# Fitting a nanobody to a recombinase zinc ribbon domain

How do you grip a surface that mixes grease with charge? This site, on a recombinase zinc beta ribbon domain-containing protein from Micromonosporaceae, sets leucines and tyrosines among arginines, along strands and loops. A binder must cover the oily parts without stranding polar groups away from water.

The target: MGIMVTAQPRGSRSDPYFLRGLLYCGERRLVPVYSARSARYYACPNLRCRRLLVLAEEIEQLVWGRYVQLNADAADTVSRDRRRDALLTVLQGVRIGASLNDLDFSWRD

The starting nanobody: QVQLQESGGGLVQAGGSLRLSCAASGTTVRYDNMGWYRQAPGKERELVAGIFGGTLPVYADSVKGRFTISRDNAKNTVYLQMNSLKPEDTAVYYCAVDGANDSPDADDGYYWGQGTQVTVSS

A model of the two together, with the target as the first chain:
């Protein structure tokens, strides 16, 4: 059995990767990585994936933007270090399709 | 056919260092993407470090500042220098490379080494 979307740990104020464990390329969960120059990415662990690296700031802005679009009142009171906790109340995960313009959100009921 | 041979594992005390090597043989295949992965008992295999796009080293944040991936193209060898080792680094470490990209949409397997055990005692 592959990895299914499961309960995610709550965010830490010191963890800059607020989408940790929430991003997917196909069935593969992306993992937080950093480059030698300290740029943050989410990486596909499949070495044959054409998308290997996703710039963390870019995908984080897109996902948070969708949250804000759908939860405007709740979002007004959420500081950056609490974004993961907010997302976890409504989001199971996000699958990235052909490009970053093609995101498939799996929302909680 | 590509064969990968890992070496350099062993038992080391916490705070110590090890250097893993991954030598490729059986071809002159240039590796655009390669990675070091590890698997602890009862856990899934996880990416530790990679060289993506032929030139960009990346690291899991759990090893930030402690591990360094490098390659020696003349020797067709990839290295993982592991410093400041912790007991939670204990795992079998695997080298993997993308040996061929026959289809851009295929989710094909990679070539894997046999693994080398790293054990970090407290």

All structures and binding effects here are computed estimates that only experiments could confirm. Each mutant was built on the current lead and compared with it. Changes are always in the binder, and numbering runs sequentially along each chain, without an antibody scheme.

## 1. Leucine 56 to phenylalanine

Leu56, in CDR2, rested against target Leu53. After the change, the modelled interface was plausibly less stable. No reliable binding arrangement emerged, so crowding by the ring is only a guess.

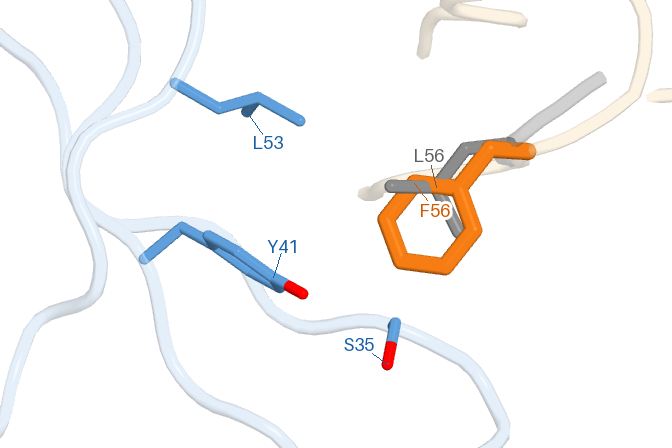
Leucine 56 to phenylalanine near target Ser35, Tyr41 and Leu53, with the old side chain gray, the new orange and target residues blue. The close-ups each come from a single predicted structure, whose polar contacts are dashed; only those that persist from model to model count as bonds in the text.

## 2. Valine 97 to proline

Val97, in CDR3, grazed target Leu47. When it came to proline, predicted binding stayed about where it was. The residue lost touch with the target, and binder Asn33 and Asp98 shed some packing, apparently at little cost.

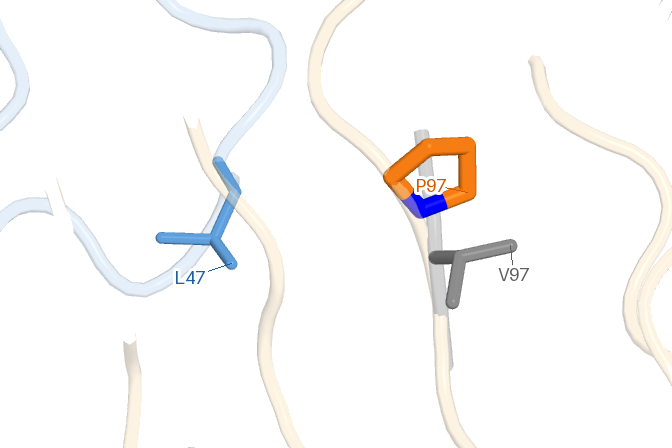
Valine 97 to proline beside target Leu47.

## 3. Aspartate 107 to serine

Asp107, in CDR3, had no lasting partner on the target. The computed verdict was an equivalent binder. Serine found no partner either.

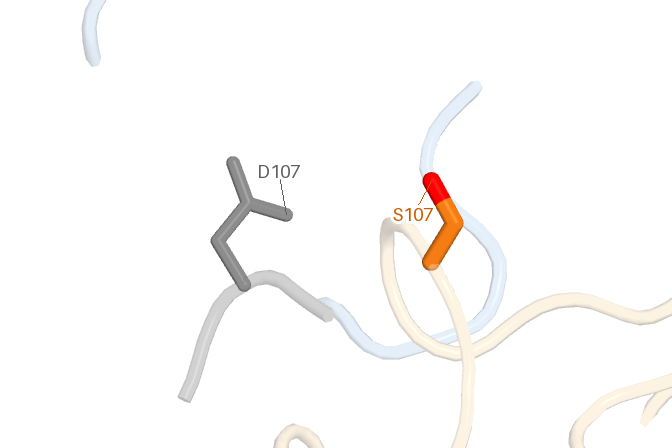
Aspartate 107 to serine, with the old binder overlaid on the new pose.

## 4. Aspartate 98 to alanine, glycine 109 to lysine

In CDR3, Asp98 lay against target Leu47 and Arg48 and formed a salt bridge with the arginine, to which Gly109's backbone hydrogen-bonded. Once both changes were introduced, the predicted interaction strengthened greatly, giving a new lead.

Ala98 kept the packing, while Lys109 only brushed target Arg48. Perhaps holding a carboxylate beside a leucine had cost more than the salt bridge repaid, though neither change was tried alone.

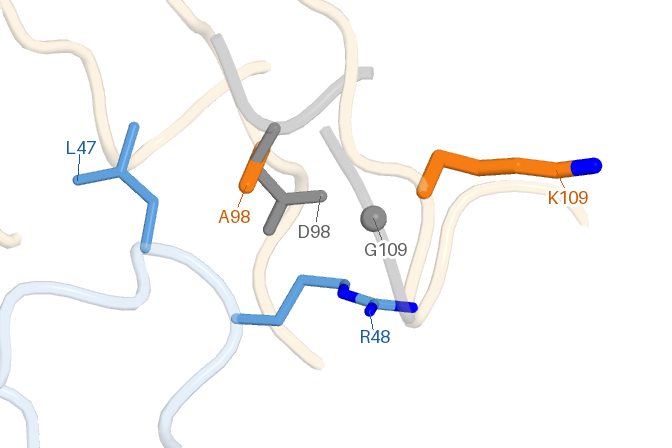
Aspartate 98 to alanine and glycine 109 to lysine, with target Leu47 and Arg48.

## 5. Phenylalanine 52 to tyrosine, leucine 56 to isoleucine

Phe52, in CDR2, covered target Leu47, Leu52 and Leu53, while Leu56 now skimmed target Ser35, Arg37 and Leu53. The modelled interface was plausibly as stable as before.

Tyr52 kept the leucine contacts and hydrogen-bonded to the target's Cys44 backbone, Ile56 met target Leu53, and binder Ala98 slipped off target Arg48. Conserving both side chains' character probably preserved the fit.

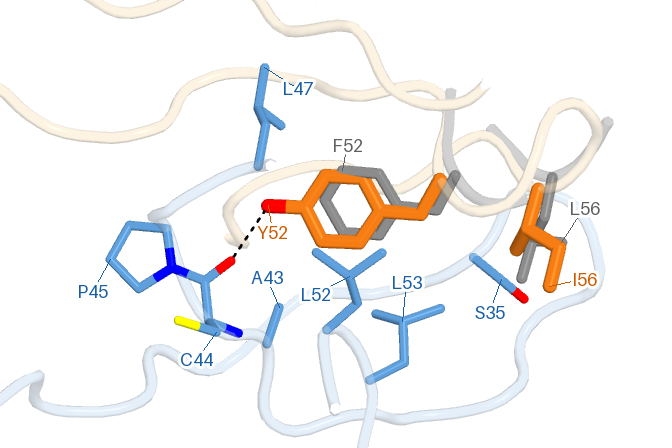
Phenylalanine 52 to tyrosine and leucine 56 to isoleucine, near target Cys44, Leu47, Leu52 and Leu53.

## 6. Asparagine 33 to methionine, tyrosine 110 to phenylalanine

Asn33, in CDR1, and Tyr110, in CDR3, both touched target Leu47 and hydrogen-bonded to its backbone. Tyr110 also reached target Asn46 and Arg48. With this pair, predicted binding got far worse.

Both bonds vanished, as did the one from binder Tyr37 to the target's Pro45 backbone. Nonpolar replacements may have left this loop's backbone unsatisfied.

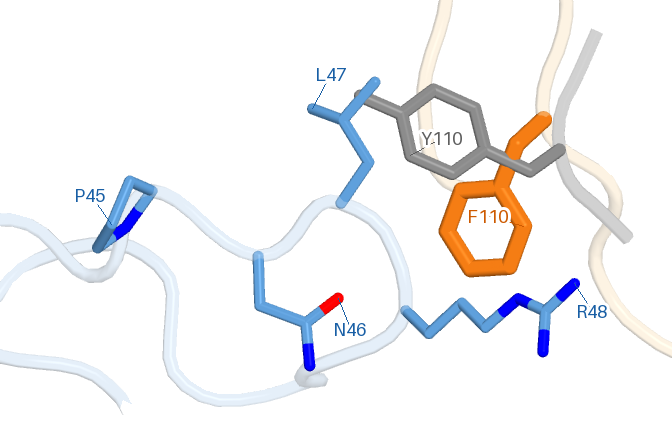
Tyrosine 110 to phenylalanine beside target residues Pro45 to Arg48.

## 7. Leucine 56 to arginine, asparagine 101 to serine

Leu56 lightly touched target Ser35, Arg37 and Leu53, and Asn101, in CDR3, grazed target Arg50. The computed verdict was a badly impaired binder. Arg56 sat near target Arg37, suggesting repulsion, although Ser101, now just reaching target Arg48, may have contributed.

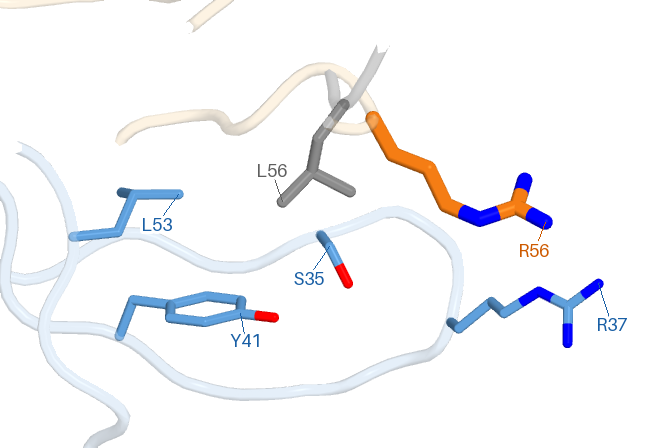
Leucine 56 to arginine among target Ser35, Arg37, Tyr41 and Leu53.

## 8. Valine 58 to glycine

Val58, in CDR2, nestled against target Val33 and Leu53. Once glycine was introduced, the predicted interaction weakened sharply. The hydrophobic contacts disappeared, and binder Tyr59 and Gly65 lost packing and a hydrogen bond, respectively, with target Tyr34. Valine probably both filled space and steadied its neighbors.

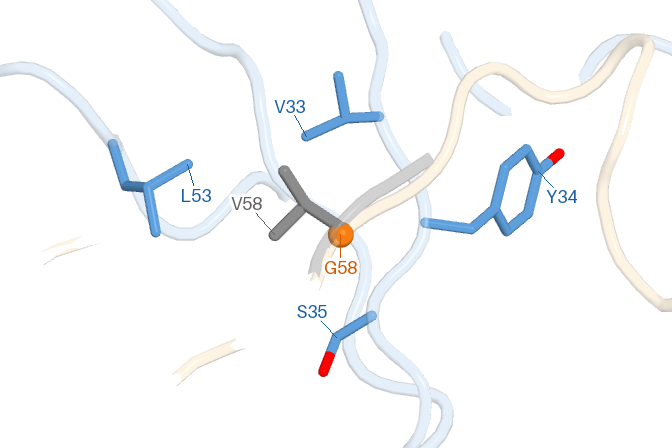
Valine 58 to glycine near target Val33, Tyr34, Ser35 and Leu53.

## 9. Tyrosine 59 to valine

Tyr59, in CDR2, leaned on target Tyr34, and their backbones shared a hydrogen bond. With valine, the modelled interface was plausibly more stable, and this became the current lead.

The backbone bond survived. Framework Leu47 of the binder gained contact with target Pro45, and binder Asp61 met target Tyr17, despite nearing the like-charged target Asp15. The smaller side chain may have let the framework settle closer.

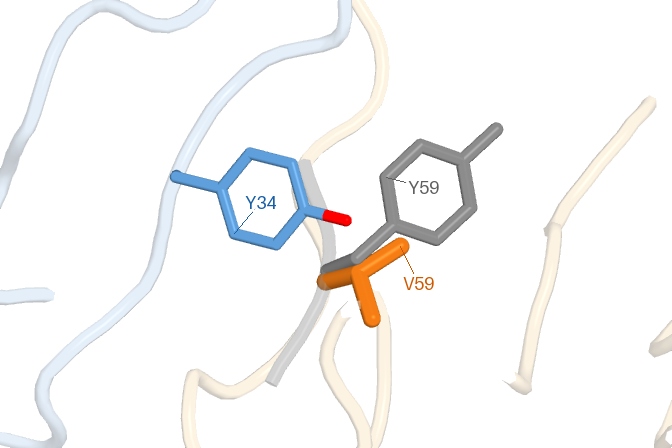
Tyrosine 59 to valine beside target Tyr34.

## 10. Aspartate 105 to glutamine

Asp105, in CDR3, hardly reached target Arg48. As for glutamine, predicted binding stayed about level. It remained peripheral, and a new contact between binder Asn33 and target Leu52 brought no clear benefit.

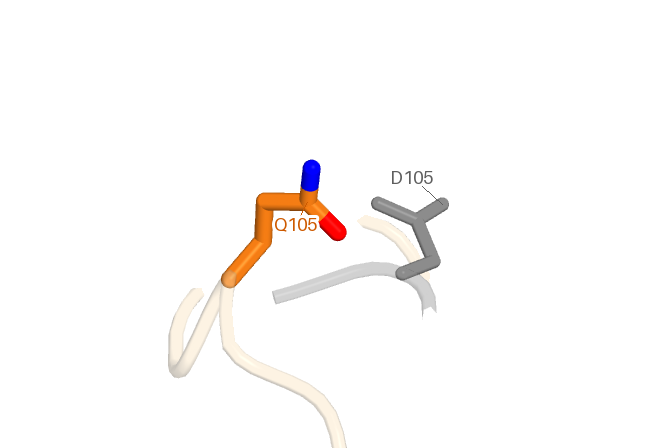
Aspartate 105 to glutamine, with the old binder overlaid on the new pose.

## 11. Phenylalanine 52 to glycine, tyrosine 110 to arginine

Phe52 spanned target Leu47, Leu52 and Leu53, and Tyr110 lay along target Asn46, Leu47 and Arg48. The computed verdict was a severely impaired binder, with no dependable pose. Uncovering the leucines or adding positive charge near target Arg48 could each be responsible.

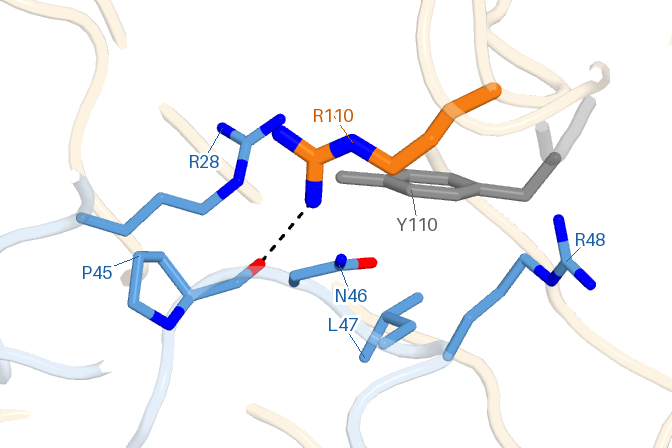
Tyrosine 110 to arginine near target Arg28, Asn46, Leu47 and Arg48.

## 12. Aspartate 108 to glutamate

Asp108, in CDR3, made no consistent target contact. Once glutamate was introduced, the predicted interaction persisted essentially unaltered. The longer side chain formed a salt bridge with target Arg28, but such pairs often repay little when water competes for them.

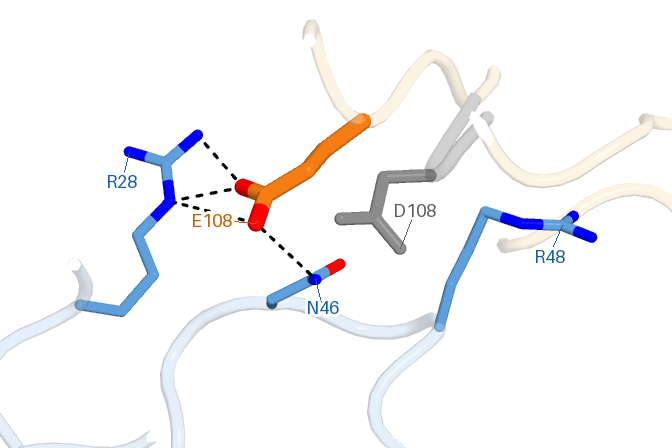
Aspartate 108 to glutamate near target Arg28, Asn46 and Arg48.

## 13. Proline 57 to leucine, tyrosine 110 to threonine

Pro57, in CDR2, skimmed target Tyr34, Ser35 and Ala36, while Tyr110 rested on target Asn46, Leu47 and Arg48. The modelled interface was plausibly more stable afterward, and both changes were carried forward.

Leu57 stayed marginal, Thr110 hydrogen-bonded to target Arg48, and binder Leu56 gained contact with target Tyr41. A small polar group may suit that arginine, though the credit could be shared.

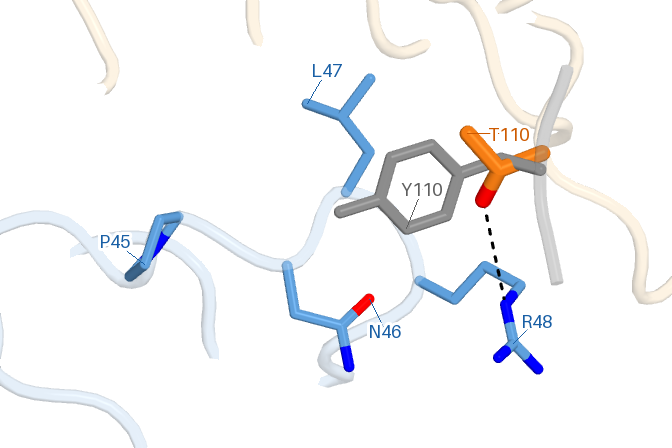
Tyrosine 110 to threonine beside target residues Pro45 to Arg48.

## 14. Leucine 57 to phenylalanine, alanine 98 to tyrosine

Leu57 brushed target Tyr34, Ser35 and Ala36, and Ala98 touched target Leu47. When it came to these rings, predicted binding held about steady. Phe57 remained peripheral, while Tyr98 added contact with target Arg48, suggesting room for bulk but little reward.

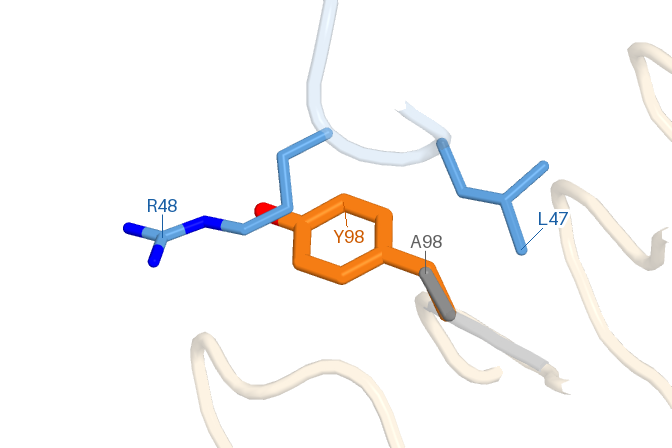
Alanine 98 to tyrosine with target Leu47 and Arg48.

## 15. Valine 58 to tryptophan, valine 59 to methionine

Val58 sat against target Val33 and Tyr34, and Val59 touched that tyrosine and paired with its backbone. The computed verdict was a far poorer binder, without a trustworthy pose. The larger side chains, especially tryptophan, may have pushed the backbones apart.

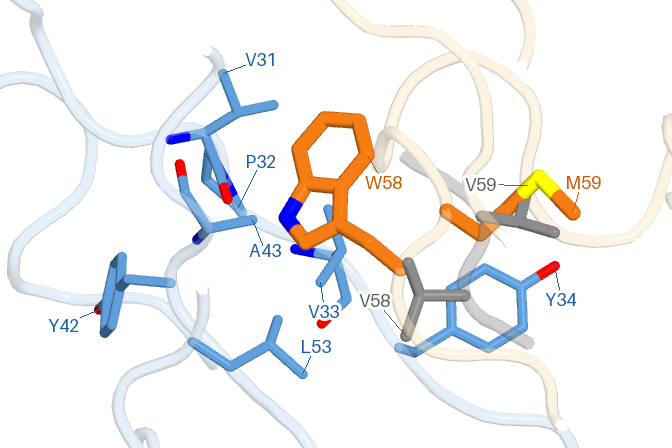
Valine 58 to tryptophan and valine 59 to methionine, overlaid on the earlier pose near target Val33, Tyr34 and Leu53.

## 16. Asparagine 33 to valine, leucine 56 to isoleucine

Asn33 contacted target Leu47 and Leu52 and bonded to the former's backbone, while Leu56 met target Tyr41 and Leu53. Once both were replaced, the predicted interaction weakened drastically, leaving no convincing pose. Ile56 had been tolerated in mutant 5, so suspicion falls on the branched, nonpolar Val33.

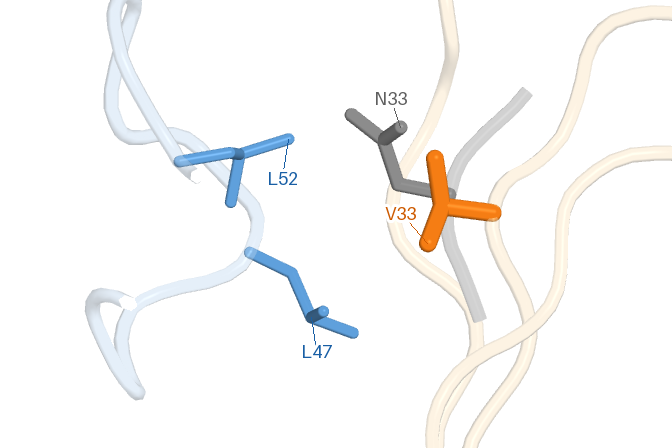
Asparagine 33 to valine, overlaid on the earlier pose beside target Leu47 and Leu52.

## 17. Asparagine 33 to methionine

Asn33, with its backbone bond to target Leu47 and contact with target Leu52, was now changed alone. The modelled interface was plausibly less stable. Methionine touched both leucines but lost the bond, suggesting that grease alone was insufficient.

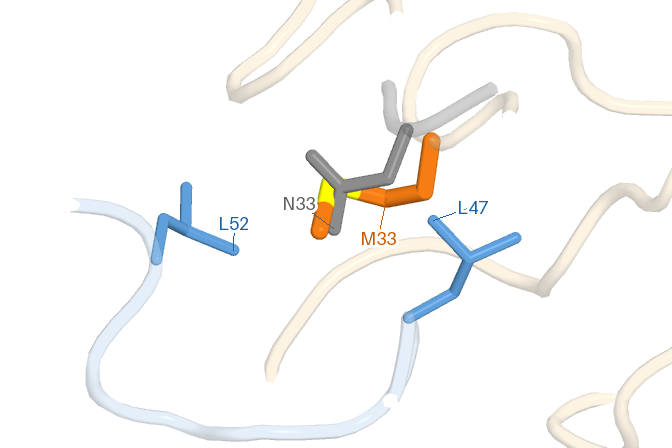
Asparagine 33 to methionine beside target Leu47 and Leu52.

## 18. Asparagine 33 to histidine, aspartate 102 to asparagine

Asn33 held the same leucines, and Asp102, in CDR3, grazed target Arg50. With this pair, predicted binding stayed roughly where it was. His33 kept only the contact with target Leu52, and Asn102 had no steady partner. Since the backbone bond was lost here too, polarity at 33 may matter more than that particular bond.

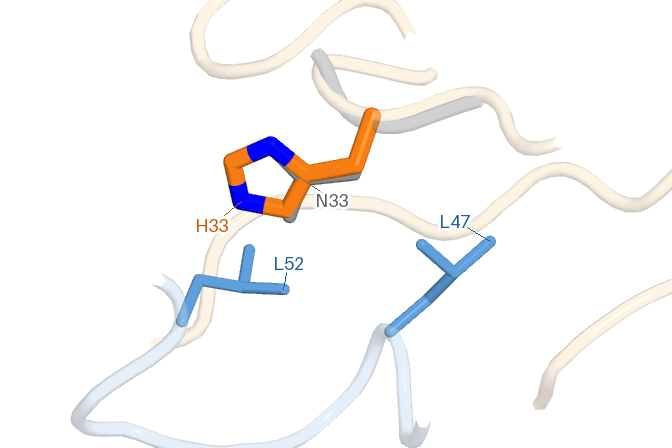
Asparagine 33 to histidine beside target Leu47 and Leu52.

## 19. Methionine 34 to valine, leucine 57 to proline

Met34, in CDR1, just reached target Leu47, and Leu57 skimmed target Tyr34, Ser35 and Ala36. The computed verdict was an equivalent binder. Both replacements stayed marginal, and the tolerated return of proline hints that Thr110 drove mutant 13's gain.

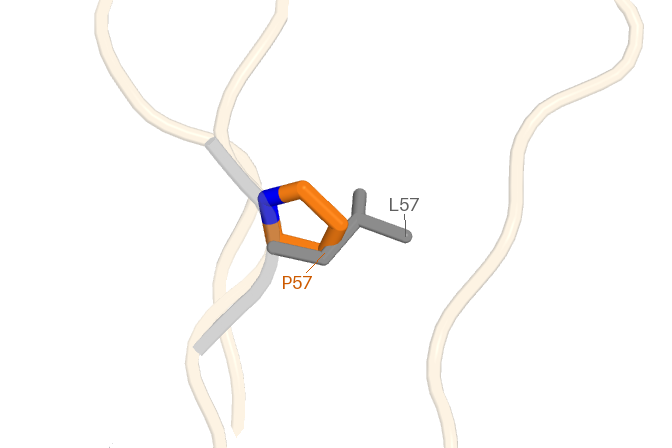
Leucine 57 to proline, with no target residue close enough to draw.

## What this target wants

The best design was mutant 13, carrying Leu57, Val59, Ala98, Lys109 and Thr110. It had a confidently modelled interface and was predicted to bind far better than the start.

Its sequence: QVQLQESGGGLVQAGGSLRLSCAASGTTVRYDNMGWYRQAPGKERELVAGIFGGTLLVVADSVKGRFTISRDNAKNTVYLQMNSLKPEDTAVYYCAVAGANDSPDADDKTYWGQGTQVTVSS

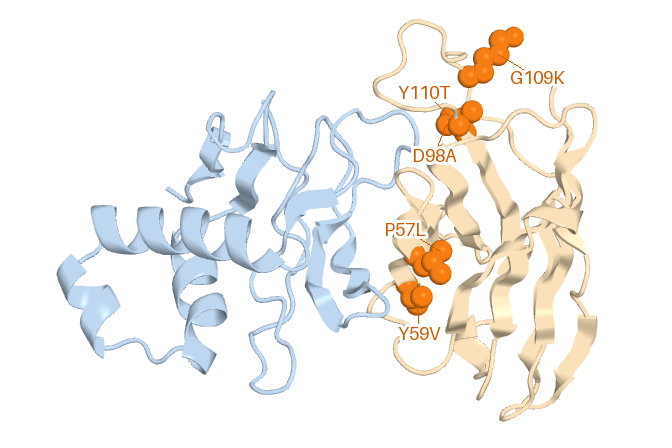
The final complex, with the target pale blue, the binder pale orange and changed side chains as orange spheres.

The predictions favor a hydrophobic CDR2 core: an aromatic at 52 over target Leu47, Leu52 and Leu53, a leucine-sized aliphatic at 56, and valines at 58 and 59, with 59 paired to the target's Tyr34 backbone. In the binder's framework, Tyr37 bonded to the target's Pro45 backbone and Asp61 paired with target Arg20, though neither was varied.

Around target Leu47 and Arg48, the predictions favor a polar residue at 33, threonine at 110 and an uncharged residue at 98, accompanied by Lys109. They argue against nonpolar side chains at 33, phenylalanine at 56 and glycine at 58. Less certainly, because the changes came in pairs, they discourage glycine at 52, bulk at 58 and 59, and arginine at 56 or 110. Adjusting peripheral charges at 105, 107 and 108 offered no clear predicted gain.